# Mutating a minibinder against a HotDog ACOT-type domain

The surface covered by this binder was a stretch of β-sheet, together with a neighbouring helix and loops, on a HotDog ACOT-type domain-containing protein. It offered nonpolar side chains, exposed backbone groups and charges of both signs.

Target sequence: MSAPEIGMEVRHSRYVPYSHAHYAGNLVDGAYSLAAFGDVATEMCIRTDGDEGLFASYSDVQFKAPVRAGDCIEIIARLVRAGTRSREMEFEVRVIARGNPERSESAADLLDPPIVATTARGVVVVP

Starting 64-residue minibinder: MSEYEKESYKIMVKDMINNYKKTGRSELADELEGLLYNFDKGTSLEEFKEKIKEFAEKIFFENQ

Here is the predicted structure of the unmutated complex.
Amino acid sequence: MSAPEIGMEVRHSRYVPYSHAHYAGNLVDGAYSLAAFGDVATEMCIRTDGDEGLFASYSDVQFKAPVRAGDCIEIIARLVRAGTRSREMEFEVRVIARGNPERSESAADLLDPPIVATTARGVVVVP
Amino acid sequence: MSEYEKESYKIMVKDMINNYKKTGRSELADELEGLLYNFDKGTSLEEFKEKIKEFAEKIFFENQ
Repeated sequence: MSAPEIGMEVRHSRYVPYSHAHYAGNLVDGAYSLAAFGDVATEMCIRTDGDEGLFASYSDVQFKAPVRAGDCIEIIARLVRAGTRSREMEFEVRVIARGNPERSESAADLLDPPIVATTARGVVVVP
Repeated sequence: MSEYEKESYKIMVKDMINNYKKTGRSELADELEGLLYNFDKGTSLEEFKEKIKEFAEKIFFENQ
């Protein structure tokens, strides 16, 4: 298969269920975003190496804005550095839609531009 | 905000520790347990973040 290409992206989209609300304001645990980063990183390594990889570390995690239950989010991984057996990625969670209970209980608004909620860097090791 | 961030970092490090234990890299798990212990005993969130970043760079370098 092709070698890792710096700048490659993997993108997932999901709705954040209300069962994940853990704090006031329906805020979700920061670990939710980190797990989502693990998922996009796994797909990245499958694409670059034919292997799920072993997620070795996160760093530079920044919680810039809240992620809430009821959000629709995009999770993006971008390959930024590749060694022989290492793949380093930058990650981002963007909120692209958000519930608006002031309008009605089930109302939601699309957000344009999206809100950048969480960023991080991570290293995955491959065989 | 500050408490949310601290808890999120602790969960992250605990997950890394568990993964290293499962894959037989107990020396790396022990290193991370030491970082977590120091944080629980009062090192600042800033120092904890910096130590985690140093750990990540070491892993990348050793696998380059």

The binder's first helix ran from the target loop around Asp29 to the strand around Ala56, while its third helix crossed the sheet toward target Arg81 and Arg85. All structures and binding effects described here were computed, not measured. Each mutant was made from, and compared with, the best design so far, called the working design.

## Y4S + T23I

The predicted effect of Y4S + T23I on binding was neutral. Binder Tyr4 had rested against target Tyr23, Leu27 and Phe63 and hydrogen-bonded to the backbone of Val28 and Gly30, whereas serine made no lasting contact. Binder Ile23 settled against target Leu54, which threonine had only grazed, and may have offset that loss. Neither mutation was kept.

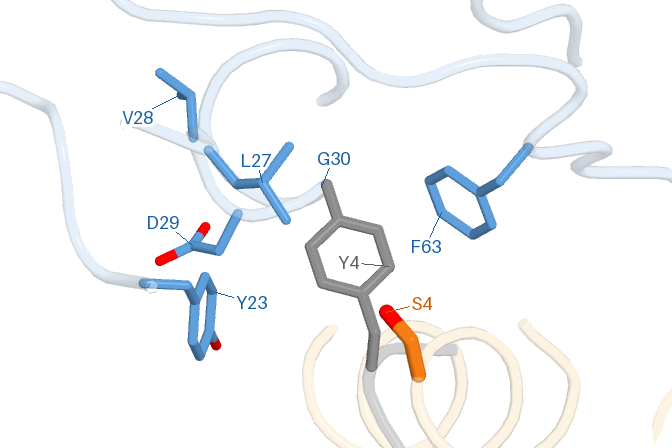
Y4S is shown near target Tyr23, Leu27 and Phe63, with the old side chain gray, the new one orange and target residues blue. The close-ups each come from a single predicted structure, whose polar contacts are dashed; the description keeps to bonds found in a majority of the models.

## E5N + E57K

The prediction placed E5N + E57K below the working design. Binder Asn5 preserved the contact with target Phe63, but Lys57 lost the salt bridge that glutamate had made to target Arg81. Reversing that charge was the likelier cause, although it was not tested alone.

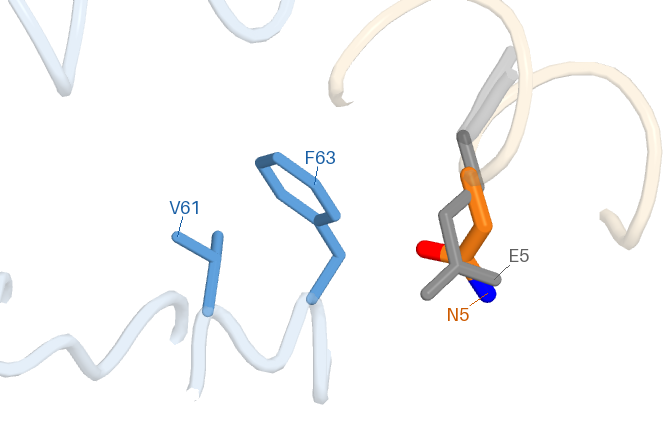
E5N is shown beside target Val61 and Phe63.

## E5K + T23W + N63D

With E5K + T23W + N63D, modelled binding deteriorated. Binder Glu5 had touched target Phe63, Thr23 had grazed target Leu54, and Asn63 had hydrogen-bonded to target Arg85. The mutant could not be placed reliably on the target, so its contacts offered no explanation.

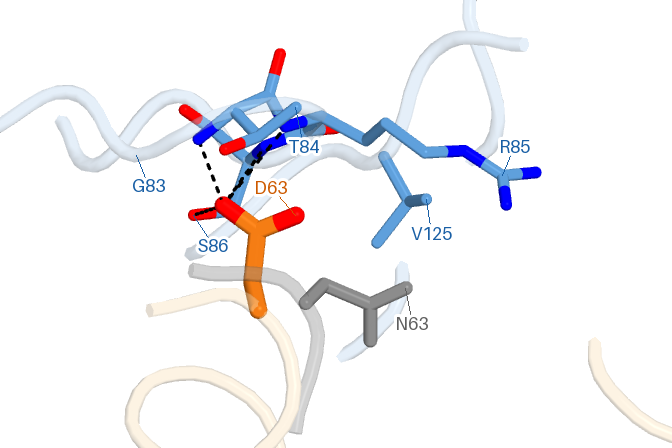
N63D is shown with target Arg85, Ser86 and Val125.

## Y9F + E57K

The model indicated that Y9F + E57K weakened the interface. Binder Tyr9 had hydrogen-bonded to the backbone of target Val61, and phenylalanine lacks the hydroxyl for such a bond. Lys57 again removed the acidic partner of target Arg81. Either loss could have mattered, but the bound arrangement was uncertain.

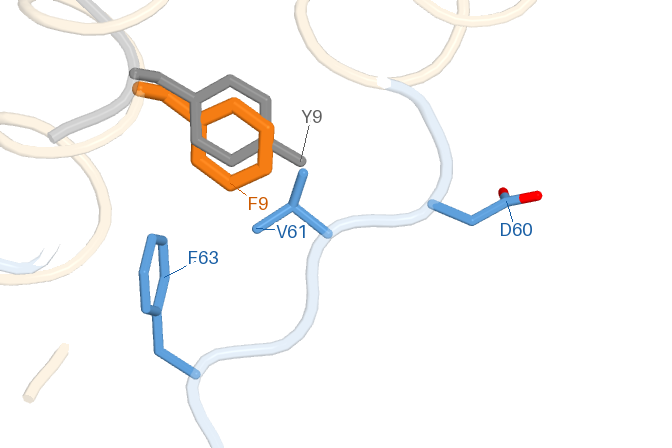
Y9F is shown beside target Asp60, Val61 and Phe63.

## S8Q + N38D

S8Q + N38D seemed to leave predicted affinity intact. The longer binder Gln8 added hydrogen bonds to target Asp29 and the Ala31 backbone, but binder Tyr4 and Ile11 lost packing nearby, perhaps cancelling the gain. Binder position 38 made no persistent contact in either form. The starting sequence remained the working design.

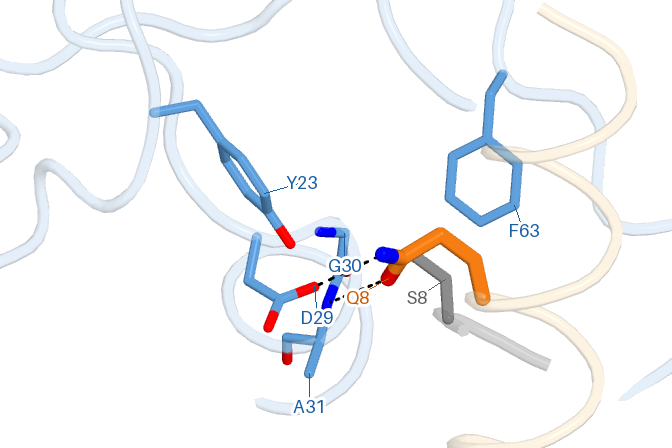
S8Q is shown with target Asp29, Gly30 and Ala31.

## Y4G + F60D + N63E

Y4G + F60D + N63E amounted to a large predicted setback. Binder Phe60 had lain among target Arg81, Ala82, Ser86, Glu88 and Val123, where aspartate would replace a broad ring with a negative charge near Glu88. The binder also lost its Tyr4 ring and Asn63 amide. No dependable complex emerged, and the effects could not be separated.

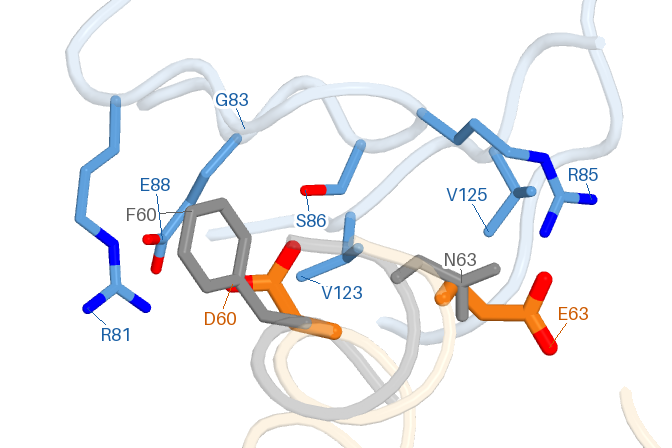
F60D and N63E, laid onto the earlier design's pose, are shown near target Arg81, Arg85, Glu88 and Val123.

## E57K + N63R

The computed effect of E57K + N63R was strongly unfavorable for binding. Binder Glu57 and Asn63 had engaged target Arg81 and Arg85, respectively. Both replacements were positively charged, making repulsion plausible, though there was no trustworthy bound structure to confirm it.

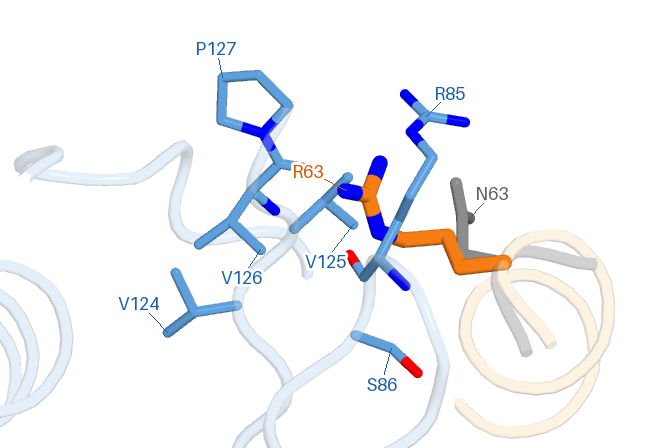
N63R, laid onto the earlier design's pose, is shown near target Arg85, Ser86 and Val125.

## D15G + Y20H + K22R

The prediction put D15G + Y20H + K22R above the working design, and all three mutations were carried forward. Binder His20 touched target Ala56 and hydrogen-bonded to its backbone, just as tyrosine had. Binder positions 15 and 22 had no stable contacts before or after, so the contacts did not explain the gain.

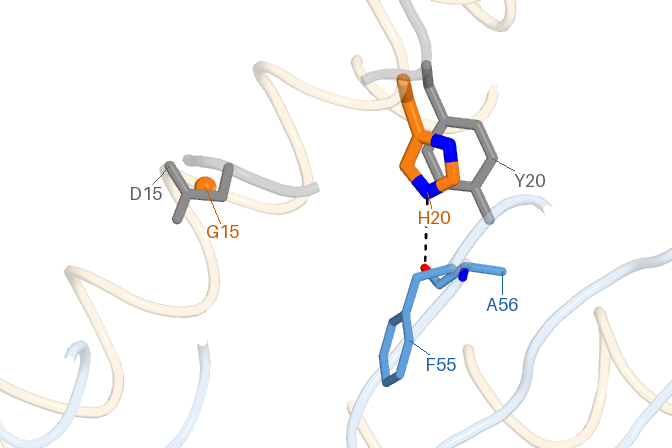
Y20H and D15G are shown with target Phe55 and Ala56.

## M1E + M12L + Q64H

Modelled binding declined with M1E + M12L + Q64H. Like methionine, binder Leu12 met target Leu34, Tyr58 and Val61. Binder Glu1 stayed unengaged and His64 touched target Gly83. Elsewhere, binder Ile52 gained a contact with target Ser59, but Tyr4 lost some packing and its hydrogen bond to target Val28. Branched leucine may have shifted the first helix.

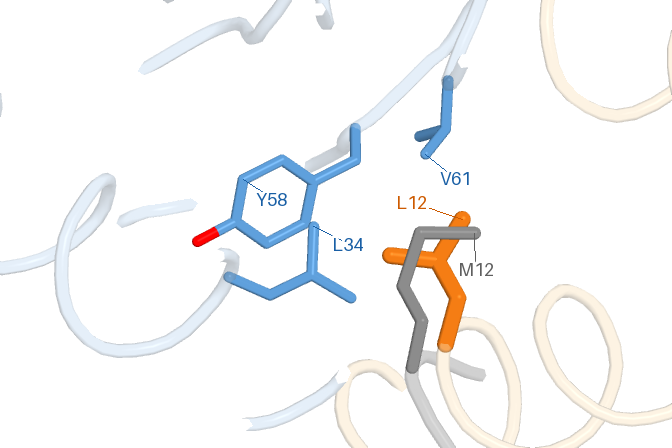
M12L is shown among target Leu34, Tyr58 and Val61.

## I59E + F60D

According to the model, I59E + F60D greatly weakened the interface. Binder Ile59 had covered target Ala56, and Phe60 the target patch around Val123. Acidic side chains are costly to remove from water, which probably made them poor partners for these nonpolar groups. The mutant found no convincing placement.

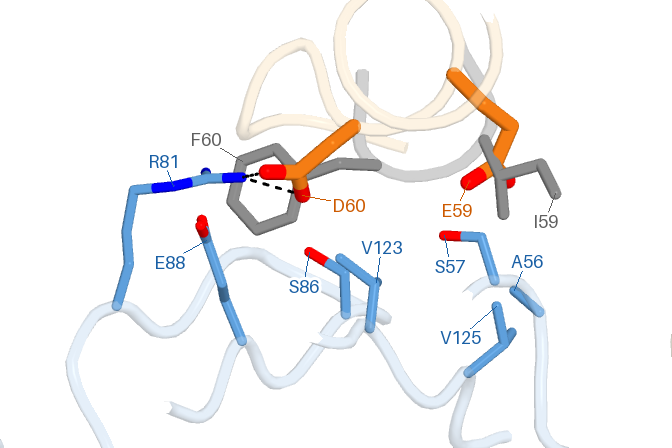
F60D and I59E are shown near target Ala56, Arg81, Glu88 and Val123.

## S8E + N19T + T23V

S8E + N19T + T23V appeared to enhance predicted affinity and became the working design. Binder Thr19 and Val23 both lay against target Leu54, where their methyl groups plausibly made a better nonpolar match. Binder Glu8 hydrogen-bonded to the backbone of target Gly30 and Ala31, although it sat near the like-charged Asp29. Binder Ile59 also shifted from target Ala56 to Val123. No single mutation could be credited.

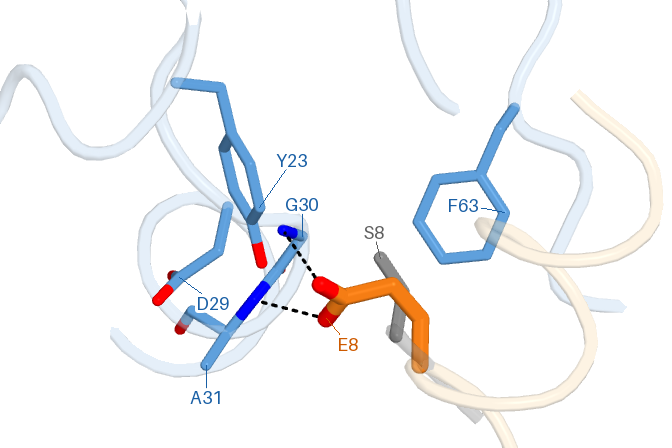
S8E is shown beside target Asp29, Gly30 and Ala31.

## I11K + A56H

I11K + A56H was a predicted improvement, and both mutations were kept. Binder Ala56 had hardly reached the sheet. Histidine filled the space, hydrogen-bonding to target Ser57 and Glu88 and touching Tyr58, Ser59 and Arg121 through Val123. Its flat, polar ring seemed suited to this mixed surface. Binder Lys11, replacing an isoleucine that only brushed target Ala31, formed a salt bridge with target Asp29, so either mutation could have contributed.

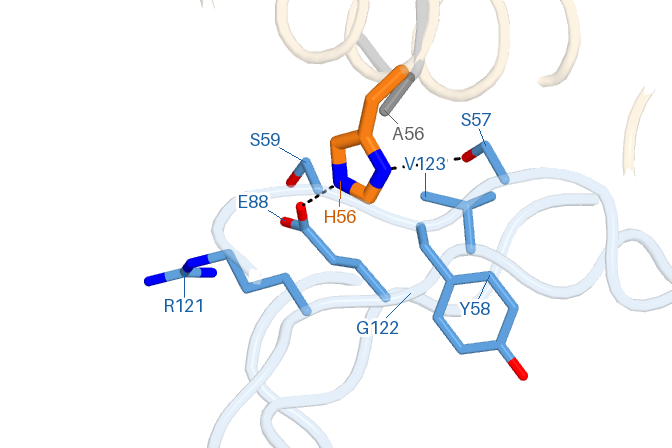
A56H is shown with target Ser57, Glu88, Arg121 and Val123.

## M12L + V23Y + F60D

The expected effect of M12L + V23Y + F60D on binding was strongly unfavorable. Binder Met12 had contacted the target around Leu34, and Val23 had met target Leu54, but the new contacts could not be established. Every mutant carrying F60D had fared far worse, which pointed to the lost ring or added charge without isolating either.

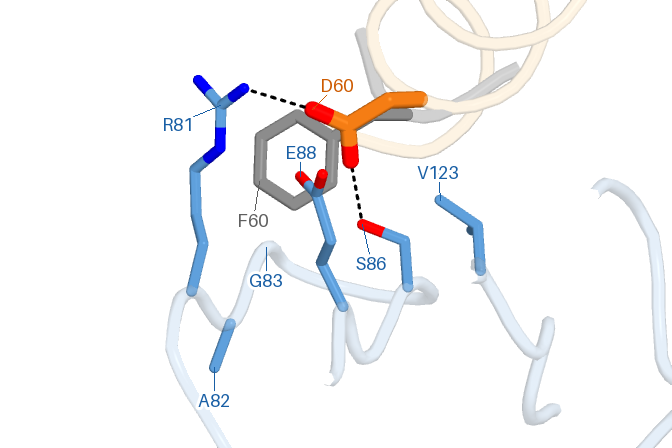
F60D is shown among target Arg81, Ser86, Glu88 and Val123.

## Y9W + G15D + T19N

The prediction placed Y9W + G15D + T19N far below the working design. Binder Trp9 still touched target Val61 but lost the hydrogen bond to its backbone and the contact with Phe63. Binder Tyr4 also lost its hold on target Tyr23 and Val28, so the larger ring may have unsettled this end of the helix. Binder Asn19 traded packing on target Leu54 for a hydrogen bond to the Phe55 backbone, and Asp15 only skimmed target Tyr58.

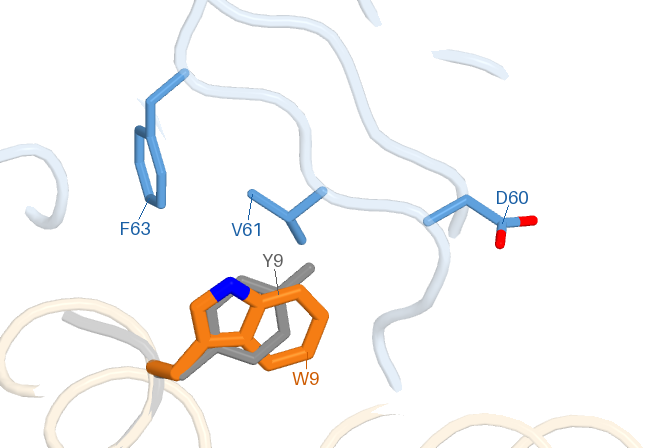
Y9W is shown beside target Asp60, Val61 and Phe63.

## E8S + M12F + H56G

Computed binding worsened with E8S + M12F + H56G. Lacking a side chain, binder Gly56 gave up histidine's hydrogen bonds and nearly all its contact with the sheet, the likeliest cause. Binder Phe12 also exchanged target Tyr58 for Phe63, and Ser8 lacked glutamate's hydrogen bonds to the target backbone.

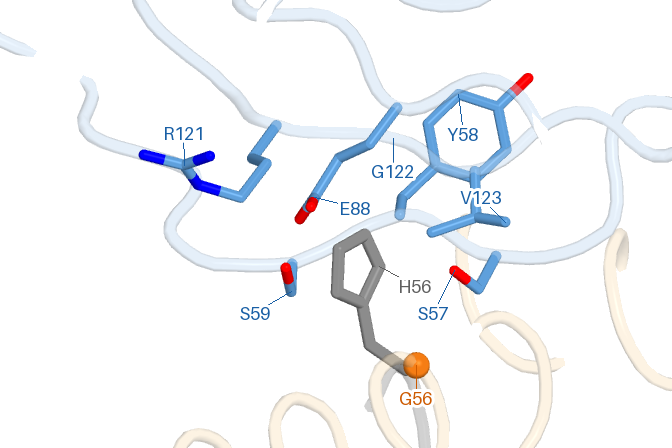
H56G is shown with target Ser57, Glu88 and Val123.

## E8S + K10R

The model indicated that E8S + K10R strengthened the interface, and both mutations were kept. Binder Ser8 retained contact with target Phe63 and lost the hydrogen bonds to Gly30 and Ala31, but it also removed a negative charge beside target Asp29. Binder Tyr4 gained packing on target Gly30. Relief of repulsion may have helped, although binder Arg10, which like lysine made no lasting contact, could have acted indirectly.

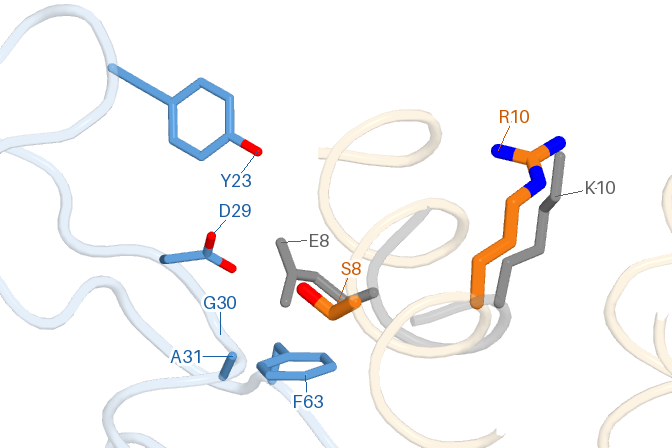
E8S and K10R are shown near target Asp29, Gly30 and Phe63.

## The final design

This last mutant was the best overall, with a confidently modelled interface and far better predicted binding than the start. It carried K10R + I11K + D15G + N19T + Y20H + K22R + T23V + A56H, with position 8 back at serine.

Final sequence: MSEYEKESYRKMVKGMINTHKRVGRSELADELEGLLYNFDKGTSLEEFKEKIKEFHEKIFFENQ

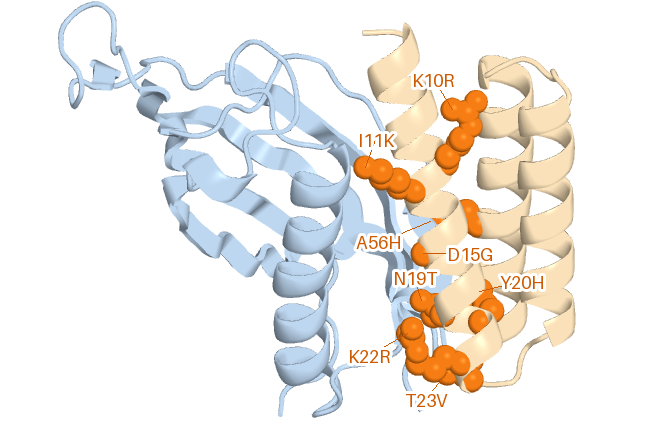
The final complex is shown with the target pale blue, the binder pale orange and side chains that differ from the start as orange spheres.

## What this target wants from a binder

On the binder's third helix, the predictions favored histidine at 56 against target Ser57 and Glu88, glutamate at 57 for target Arg81, and asparagine at 63 for target Arg85. Nonpolar binder Ile59 and Phe60 covered target Val123.

On the first helix, they favored tyrosine at 9 for the backbone of target Val61, lysine at 11 for target Asp29, and flexible methionine at 12 against target Leu34 and Tyr58. Small branched side chains at 19 and 23 suited target Leu54, while binder His20 bonded to the backbone of target Ala56. Binder Tyr4 made broad contact yet was replaced without net cost in one mutant, and extra hydrogen bonds from position 8 did not reliably help.

The predictions disfavored acids at binder positions 59 and 60, positive charge facing target Arg81 or Arg85, acids replacing binder Asn63, and the substitutions tried for binder Tyr9, Met12 and His56. Because mutations always came in groups, each of these preferences remained an inference.